# Mutating a minibinder against Enhancer of rudimentary homolog

The starting design is a helical minibinder of 85 residues, and modelling cannot say with confidence how it sits on its target, Enhancer of rudimentary homolog. Every structure and binding outcome here is computed, not measured.

Target sequence: MSHTILLVQPNQRPETRTYSDYESLNECLEGICKIFEEHLKRLHPHDPSITYDISQLFEFIDQLTDLSCLVFQKSYGTYTPHNKDWLKEKIYHMLRKQAGK

Starting design: MSEEELERRAERLQRKLTERLRRIGLSPSDARRHARELIEAAAQMVREGFSPFEVTVGAKYDIRAQFGQDLLTDEDFDVFLGVPQ

Co-folded model of the target and the binder:
């Protein structure tokens, strides 16, 4: 339930930097997965289904020049920044939970 | 950038934000307090290794969350962060 801003720099060119906002951290984490899935669709346009290992997602994330988020902290009225490694850990836990393991 | 340089730049940005907050109606003491808190948070992001882009977006959203408007410009943050104009 914390407003979350995702910041992405796909390559070394500063003009590729973008940000987007989400109503919650979970929606932000799902958004990262969707970005990767759209990337896979572009690479495999004739594949009717997209499947991947979490390691492929993490390699994609590692290839980004930068990936971070800002999570709103209601108690302080400010956003707390989190880096790429933090995001990978949260995605791992989310996906593990979805898999029922 | 050294911690001394960062603190000097943070003080300059705090003075600018304080002036902007006074213009929108805050008392001198409230303006100084809010500006200090907001810019110290931005400086801490620098110390933790966040990029100029992340620091700028984070600080602008912090200001918007508290005051509902932009009070510092991208140029203001570029000077603070040492980004070439």
């Amino acid at each position: 339930m914390s407003h979350t801003i995702l910041l992405v720099q796909p390559n070394q060119r500063p003009e590729t930097r973008t940000y987007s906002d989400y109503e919650s951290l979970n929606e932000c984490l799902e958004g990262i997965c969707k970005i990767f899935e759209e990337h896979l669709k572009r690479l495999h346009p004739h594949d009717p289904s997209i499947t991947y290992d979490i390691s492929q997602l993490f390699e994609f994330i590692d290839q980004l020049t930068d990936l971070s988020c800002l999570v709103f902290q209601k108690s302080y009225g400010t956003y707390t920044p989190h880096n790429k490694d933090w995001l990978k850990e949260k995605i791992y836990h989310m996906l593990r939970k979805q898999a029922g393991k | 950038m050294s911690e001394e340089e960062l603190e000097r730049r943070a003080e300059r940005l705090q003075r600018k934000l304080t002036e902007r907050l006074r213009r929108i109606g805050l008392s001198p003491s409230d303006a100084r307090r809010h500006a200090r808190e907001l810019i110290e948070a931005a400086a801490q992001m620098v110390r933790e290794g966040f990029s100029p882009f992340e620091v700028t977006v984070g600080a602008k959203y912090d200001i918007r969350a508290q005051f509902g408007q932009d009070l510092l410009t991208d140029e203001d943050f570029d000077v603070f962060l040492g980004v070439p104009q």

All mutations are in the binder. Each candidate is made from, and compared with, the best design so far, called the reference. The starting design is the first reference.

## Phenylalanine 50 to methionine

Q: Binder Phe50 lies in a loop, with no established contacts. What is the expected effect of methionine here?

A: Binding is likely impaired, so the reference stays. The candidate has no reliable placement either, and contacts cannot explain the result.

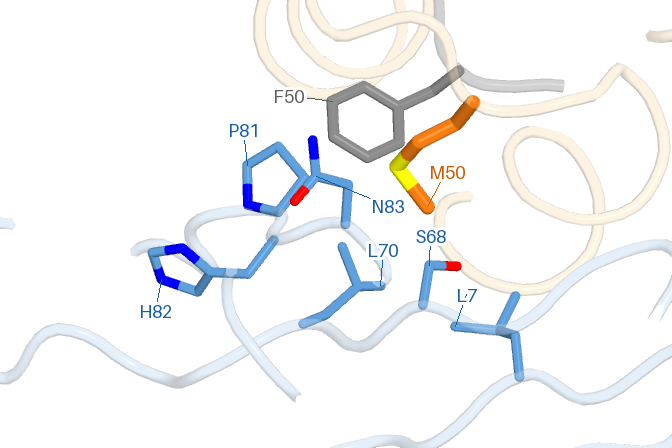
Phenylalanine 50 to methionine, with the old side chain gray, the new one orange and target residues, including Ser68, Pro81 and His82, blue. These views use one predicted model apiece and draw its polar contacts as dashes; some don't hold up in repeat predictions, and the text doesn't count them.

## Glutamate 54 to arginine

Q: Binder Glu54, in helix 3, has no known partners so far. How does arginine stack up against it?

A: It falls behind in predicted binding and is dropped. The mutation reverses the charge and lengthens the side chain, but without a dependable pose neither change can be blamed.

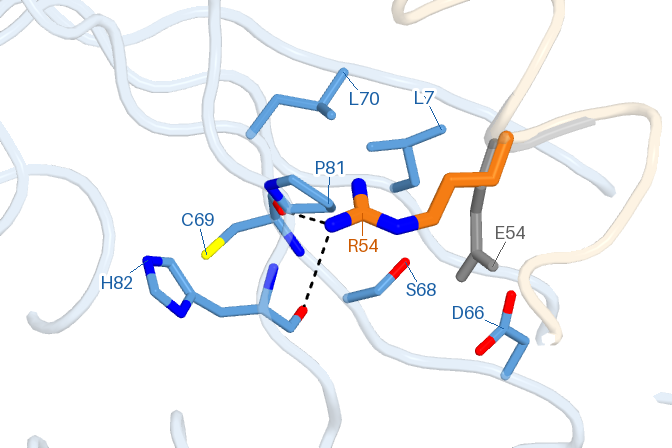
Glutamate 54 to arginine, near target Leu7, Asp66 and Ser68.

## Methionine 45 to leucine

Q: Binder Met45 sits in helix 2, its contacts uncertain. Is leucine worse for binding?

A: No, it is predicted to be about equivalent. Leu45 rests against target Pro81, a reasonable partner for a nonpolar side chain, but brings no clear advantage, so methionine stays.

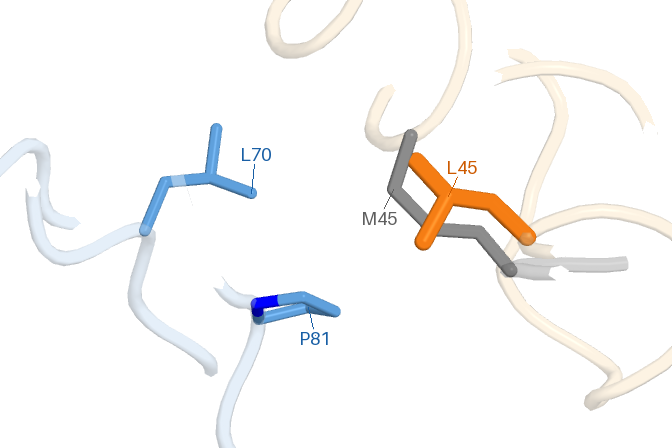
Methionine 45 to leucine, beside target Leu70 and Pro81.

## Phenylalanine 53 to isoleucine and aspartate 62 to leucine

Q: Binder Phe53 and Asp62, both in helix 3, have no assigned contacts. Claim: isoleucine and leucine in their places make a better binder. Agree or disagree?

A: Disagree; predicted binding is worse, and neither is kept. An aromatic ring and a charge disappear together, and the placement remains too uncertain to suggest a cause.

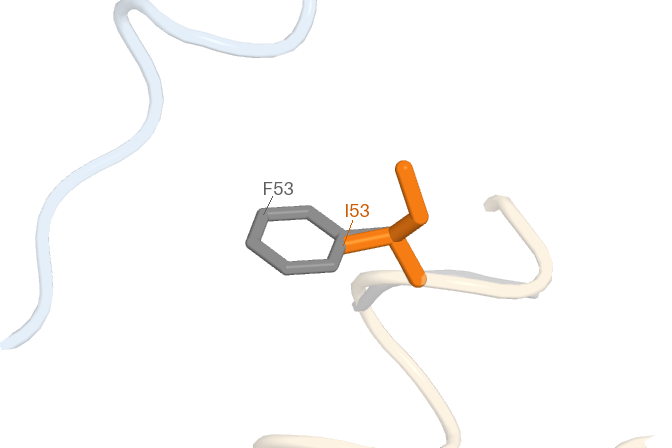
Phenylalanine 53 to isoleucine, with the old binder laid onto the new pose and no target residue near enough to draw.

## Methionine 45 to alanine and phenylalanine 53 to tyrosine

Q: The partners of binder Met45 and Phe53 are unresolved. Could you say whether the binder attaches better with Ala45 and Tyr53?

A: It is expected to attach less well, so the reference stands. One side chain shrinks and the other gains a hydroxyl, but no trustworthy pose emerges to explain the loss.

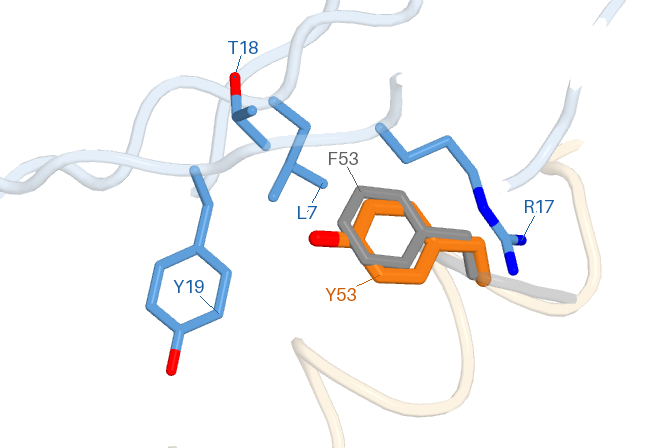
Phenylalanine 53 to tyrosine, with target Leu7, Arg17, Thr18 and Tyr19.

## Glycine 58 to tyrosine

Q: Binder Gly58, in helix 3, has no side chain and no defined contacts. What is expected of tyrosine here?

A: Binding is likely impaired, and glycine stays. A large ring may not fit, though the binder's position is too doubtful to confirm that.

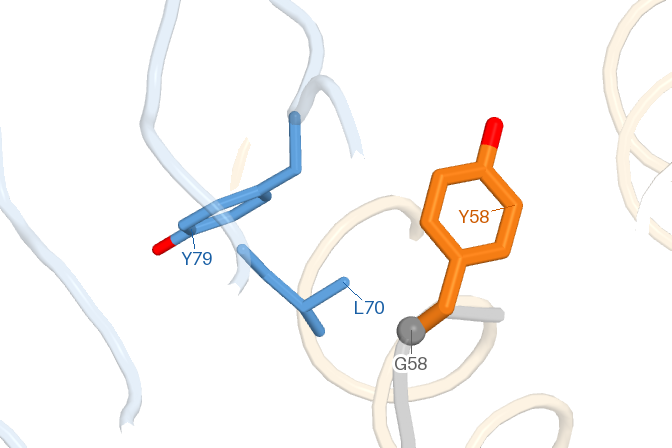
Glycine 58 to tyrosine, near target Leu70 and Tyr79.

## Aspartate 62 to asparagine

Q: Binder Asp62 has no settled partner in the reference. How does the asparagine candidate compare?

A: It is far ahead in predicted binding and becomes the reference. The binder now takes a definite position, with Asn62 hydrogen bonding to the backbone of target Tyr79, in a strand. Asparagine is about the size of aspartate, but it is neutral and can donate a hydrogen bond, which probably suits an exposed stretch of backbone.

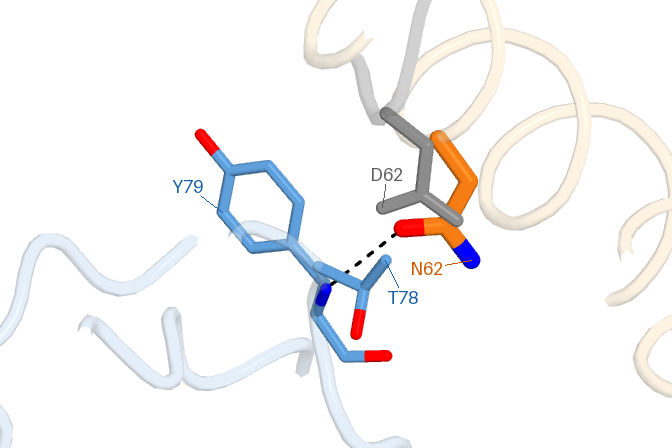
Aspartate 62 to asparagine, beside target Thr78 and Tyr79.

## Asparagine 62 to lysine and alanine 65 to valine

Q: Binder Asn62 bonds to the target's Tyr79 backbone, while Ala65, a helical turn away, grazes target Phe72, Gly77 and Tyr79. Is a candidate with Lys62 and Val65 worse?

A: Yes, it is predicted to be far worse and is set aside. The binder loses its defined placement. Lysine may be unable to reproduce the backbone bond, and valine may crowd its neighbours, but their effects cannot be separated.

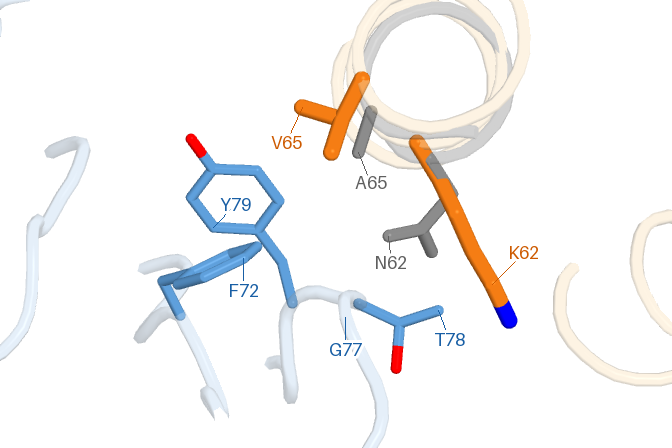
Asparagine 62 to lysine and alanine 65 to valine, laid onto the earlier design's pose, with target Phe72, Gly77, Thr78 and Tyr79.

## Phenylalanine 53 to aspartate and glutamate 54 to aspartate

Q: Binder Phe53 leans on target Leu7 and Arg17. Binder Glu54 touches target Leu7, hydrogen bonds to Ser68 and lies against the similarly charged Asp66. Claim: two aspartates bind better. Agree or disagree?

A: Disagree; computed binding is far worse, and both are dropped. No reliable pose remains. Plausibly, Asp53 gives up nonpolar contact while the shorter Asp54 struggles to reach target Ser68, though either could dominate.

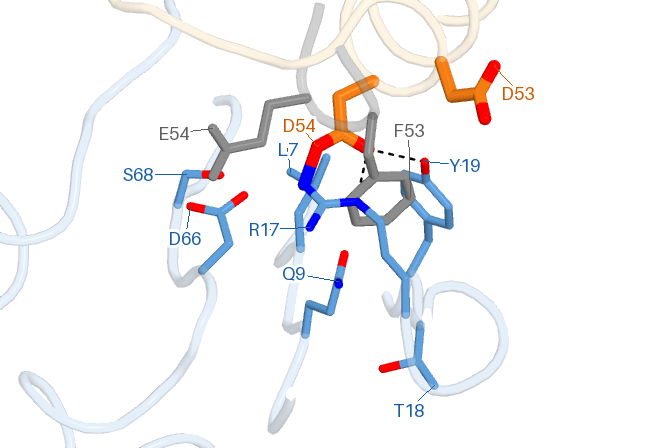
Phenylalanine 53 and glutamate 54 to aspartate, near target Leu7, Arg17, Asp66 and Ser68.

## Phenylalanine 53 to glutamine

Q: Does the binder attach better if only Phe53, which meets target Leu7 and Arg17, becomes glutamine?

A: No, it is expected to attach far less well, so phenylalanine stays. The placement again becomes uncertain. This single mutation shows that position 53 matters in itself, probably because a flexible polar chain cannot replace a broad ring.

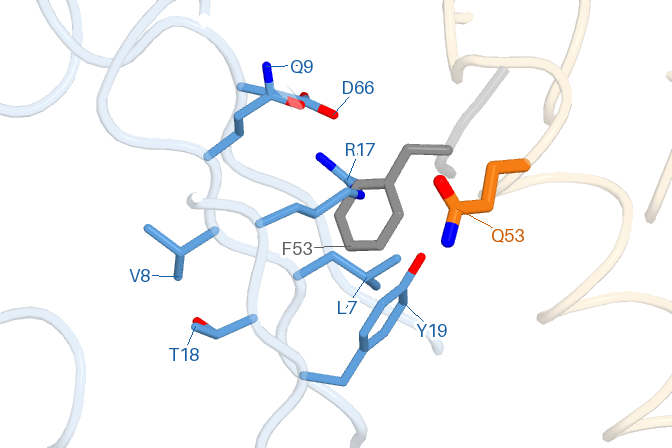
Phenylalanine 53 to glutamine, near target Leu7, Arg17 and Tyr19.

## Tyrosine 61 to valine

Q: Binder Tyr61, in helix 3, contacts target Ile5, Tyr19, Leu70 and Tyr79. What is the expected outcome with valine?

A: Binding is likely much improved, and this candidate becomes the reference. Val61 keeps target Ile5, Leu70 and Tyr79 while giving up Tyr19. Binder Asn62 and Ala65 now also nestle against target Tyr79, suggesting that the compact hydrophobic side chain lets the helix seat more closely than the bulky ring allows.

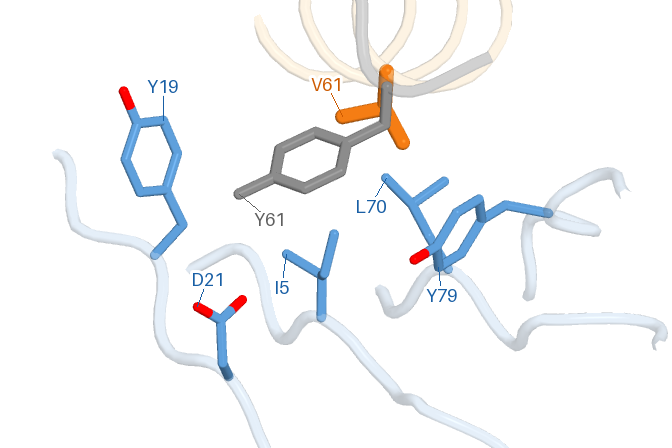
Tyrosine 61 to valine, among target Ile5, Tyr19, Leu70 and Tyr79.

## Glutamate 54 to asparagine and asparagine 62 to phenylalanine

Q: Binder Glu54 meets target Leu7, Asp66 and Ser68, while binder Asn62 lies along target Thr78 and Tyr79, making its backbone bond. How does a candidate with Asn54 and Phe62 stack up?

A: It is predicted to fall far behind and is not kept. Its position on the target is unclear. Phenylalanine's side chain cannot make the backbone bond, a likely cost, though the shorter Asn54 may contribute.

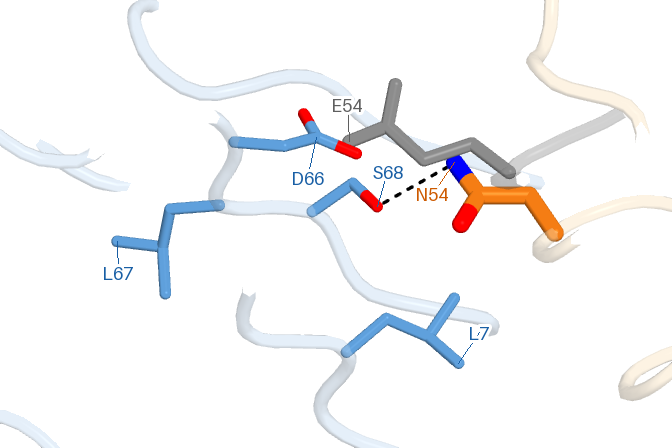
Glutamate 54 to asparagine, with target Leu7, Asp66, Leu67 and Ser68.

## Phenylalanine 53 to tryptophan and glutamine 66 to leucine

Q: Binder Phe53 touches target Leu7 and Arg17, whereas binder Gln66, in helix 3, makes no lasting contact. Is binding worse with Trp53 and Leu66?

A: No, it is predicted to be better, and both enter the reference. Trp53 spreads across target Leu7, Val8, Gln9, Arg17, Tyr19 and Asp66, and hydrogen bonds to Tyr19. Binder Leu66 reaches target Thr78. The larger ring with its NH donor and the new nonpolar contact could each help, so the credit belongs to the pair.

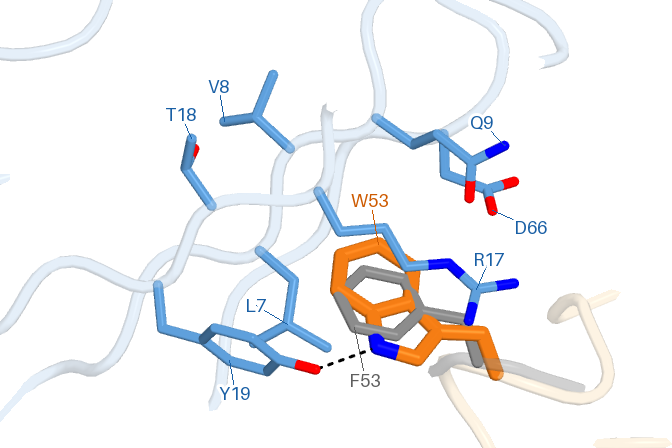
Phenylalanine 53 to tryptophan, near target Leu7, Gln9, Arg17 and Tyr19.

## Asparagine 62 to valine

Q: Binder Asn62 contacts target Thr78 and Tyr79, bonding to the latter's backbone. Claim: valine here makes a better binder. Agree or disagree?

A: Disagree; modelled binding is far worse, and asparagine stays. Val62 still touches target Tyr79 but loses the hydrogen bond, and the binder shifts. Binder Phe50 leaves target Asn83, binder Ser51 loses its bond to target Asp66, and Trp53 trades target Gln9 for Thr18. The backbone bond appears to hold the wider interface in register.

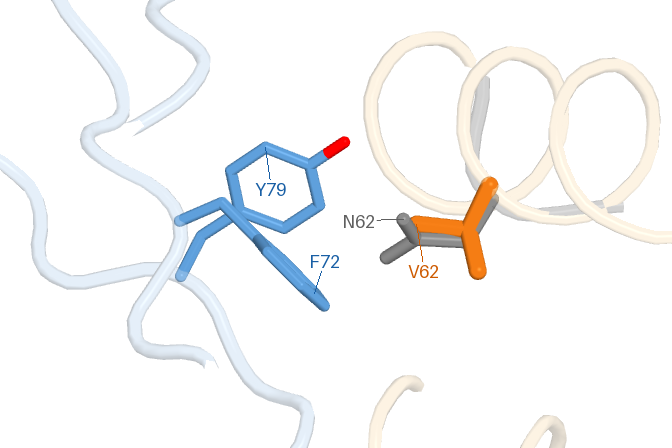
Asparagine 62 to valine, with the old binder laid onto the new pose beside target Phe72 and Tyr79.

## Methionine 45 to valine and tryptophan 53 to asparagine

Q: Binder Met45 rests on target Pro81, and Trp53 covers the patch around target Leu7, Arg17 and Tyr19. Could you say whether Val45 and Asn53 improve attachment?

A: They are expected to weaken it greatly, and neither is kept. Val45 still reaches target Pro81, but Asn53 retains only the contact with target Arg17 and a hydrogen bond to Tyr19. Binder Glu54 parts from target Asp66, and binder Val57 from target Leu7. Losing the ring seems the likelier cause, although valine is not tested alone.

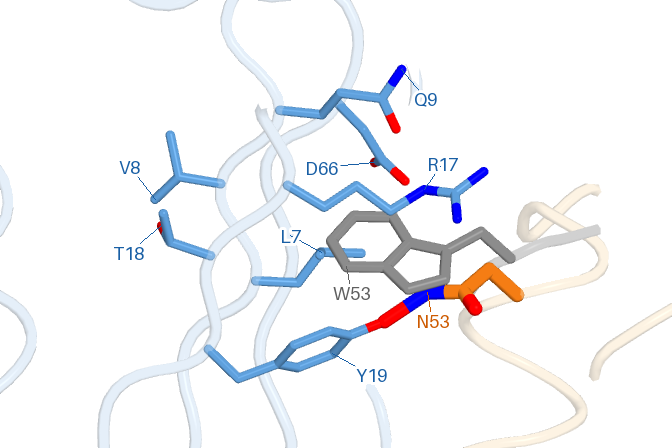
Tryptophan 53 to asparagine, near target Leu7, Arg17, Tyr19 and Asp66.

## Glycine 58 to serine

Q: Binder Gly58 only brushes target Leu70. What is the expected effect of serine?

A: Binding is likely comparable, so the reference keeps glycine. Ser58 makes fuller contact with target Leu70 without a clear benefit. There seems to be room for a small side chain, though a hydroxyl offers leucine little.

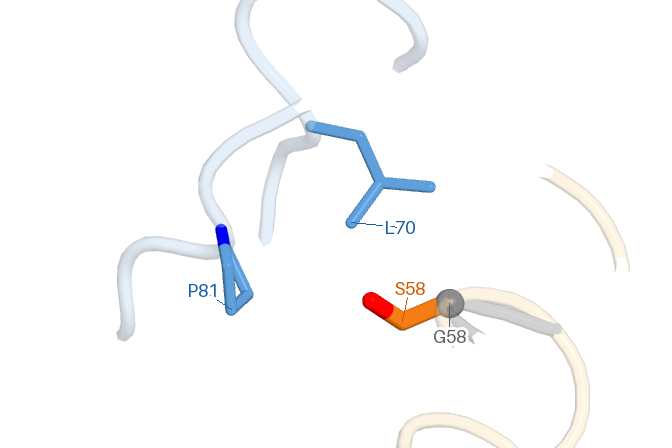
Glycine 58 to serine, beside target Leu70 and Pro81.

## Valine 61 to isoleucine

Q: Binder Val61 sits among target Ile5, Leu70 and Tyr79. How does isoleucine measure up?

A: It is roughly level in predicted binding, and valine stays. Ile61 holds target Ile5 and Tyr79 but no longer Leu70. Both side chains are branched, nonpolar and smaller than tyrosine, which may be what counts here.

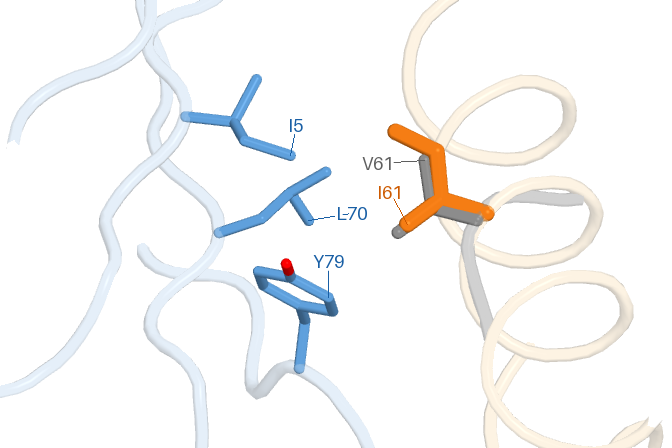
Valine 61 to isoleucine, with target Ile5, Leu70 and Tyr79.

## Glutamate 54 to histidine

Q: Binder Glu54 touches target Leu7, hydrogen bonds to Ser68 and sits against the negative Asp66. Is histidine worse here?

A: Yes, predicted binding is worse, so glutamate stays. His54 removes the pairing of like charges, keeps target Leu7 and the Ser68 bond, and adds Cys69 and Leu70. However, binder Trp53 loses target Asp66 and Tyr19, including the hydrogen bond, while gaining Thr18. Disturbing that neighbour may outweigh any local benefit.

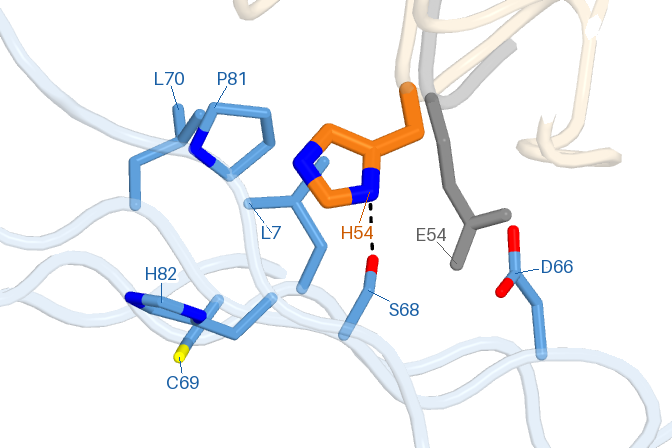
Glutamate 54 to histidine, near target Leu7, Asp66, Ser68 and Leu70.

## The design and its interface

The best design in the series carries aspartate 62 to asparagine, tyrosine 61 to valine, phenylalanine 53 to tryptophan and glutamine 66 to leucine. It is predicted to bind far better than the start, with a confidently modelled interface.

Final design: MSEEELERRAERLQRKLTERLRRIGLSPSDARRHARELIEAAAQMVREGFSPWEVTVGAKVNIRALFGQDLLTDEDFDVFLGVPQ

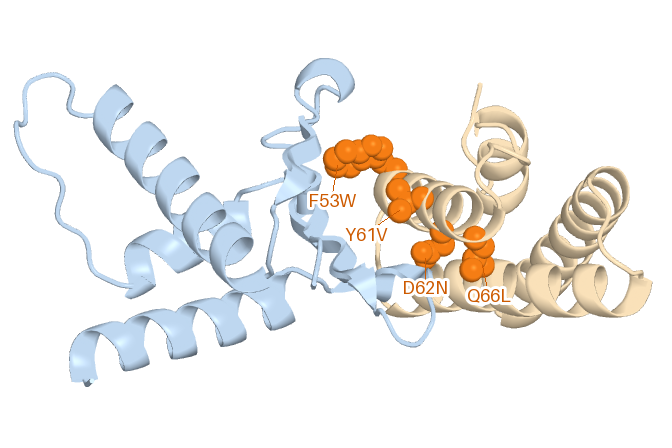
The whole final complex, with the target pale blue, the binder pale orange and side chains that differ from the start as orange spheres.

The predictions favor a binder that lays helix 3 across the target's strands, with three positions mattering most. At 62 they favor asparagine, which bonds to the backbone of target Tyr79. At 61 they favor valine or isoleucine against target Ile5 and Tyr79. At 53 they favor a broad aromatic ring over target Leu7 and Arg17, with the best result from tryptophan accompanied by Leu66 on target Thr78.

Around this core, binder Glu54 bonds to target Ser68, and binder Ser51 to target Asp66. Binder Val57 covers target Leu7 and Tyr19, while binder Met45 and Phe50 meet target Pro81. Leucine appears tolerated at binder position 45, and serine at 58.

The predictions argue against aspartate or valine at 62, nonaromatic polar residues at 53 and tyrosine at 61. Tyrosine at 58 and methionine at 50 also fare worse, though they are tested only in the poorly placed starting design. Finally, a nearby like charge is not reason enough to replace binder Glu54, since arginine and histidine both lower predicted binding.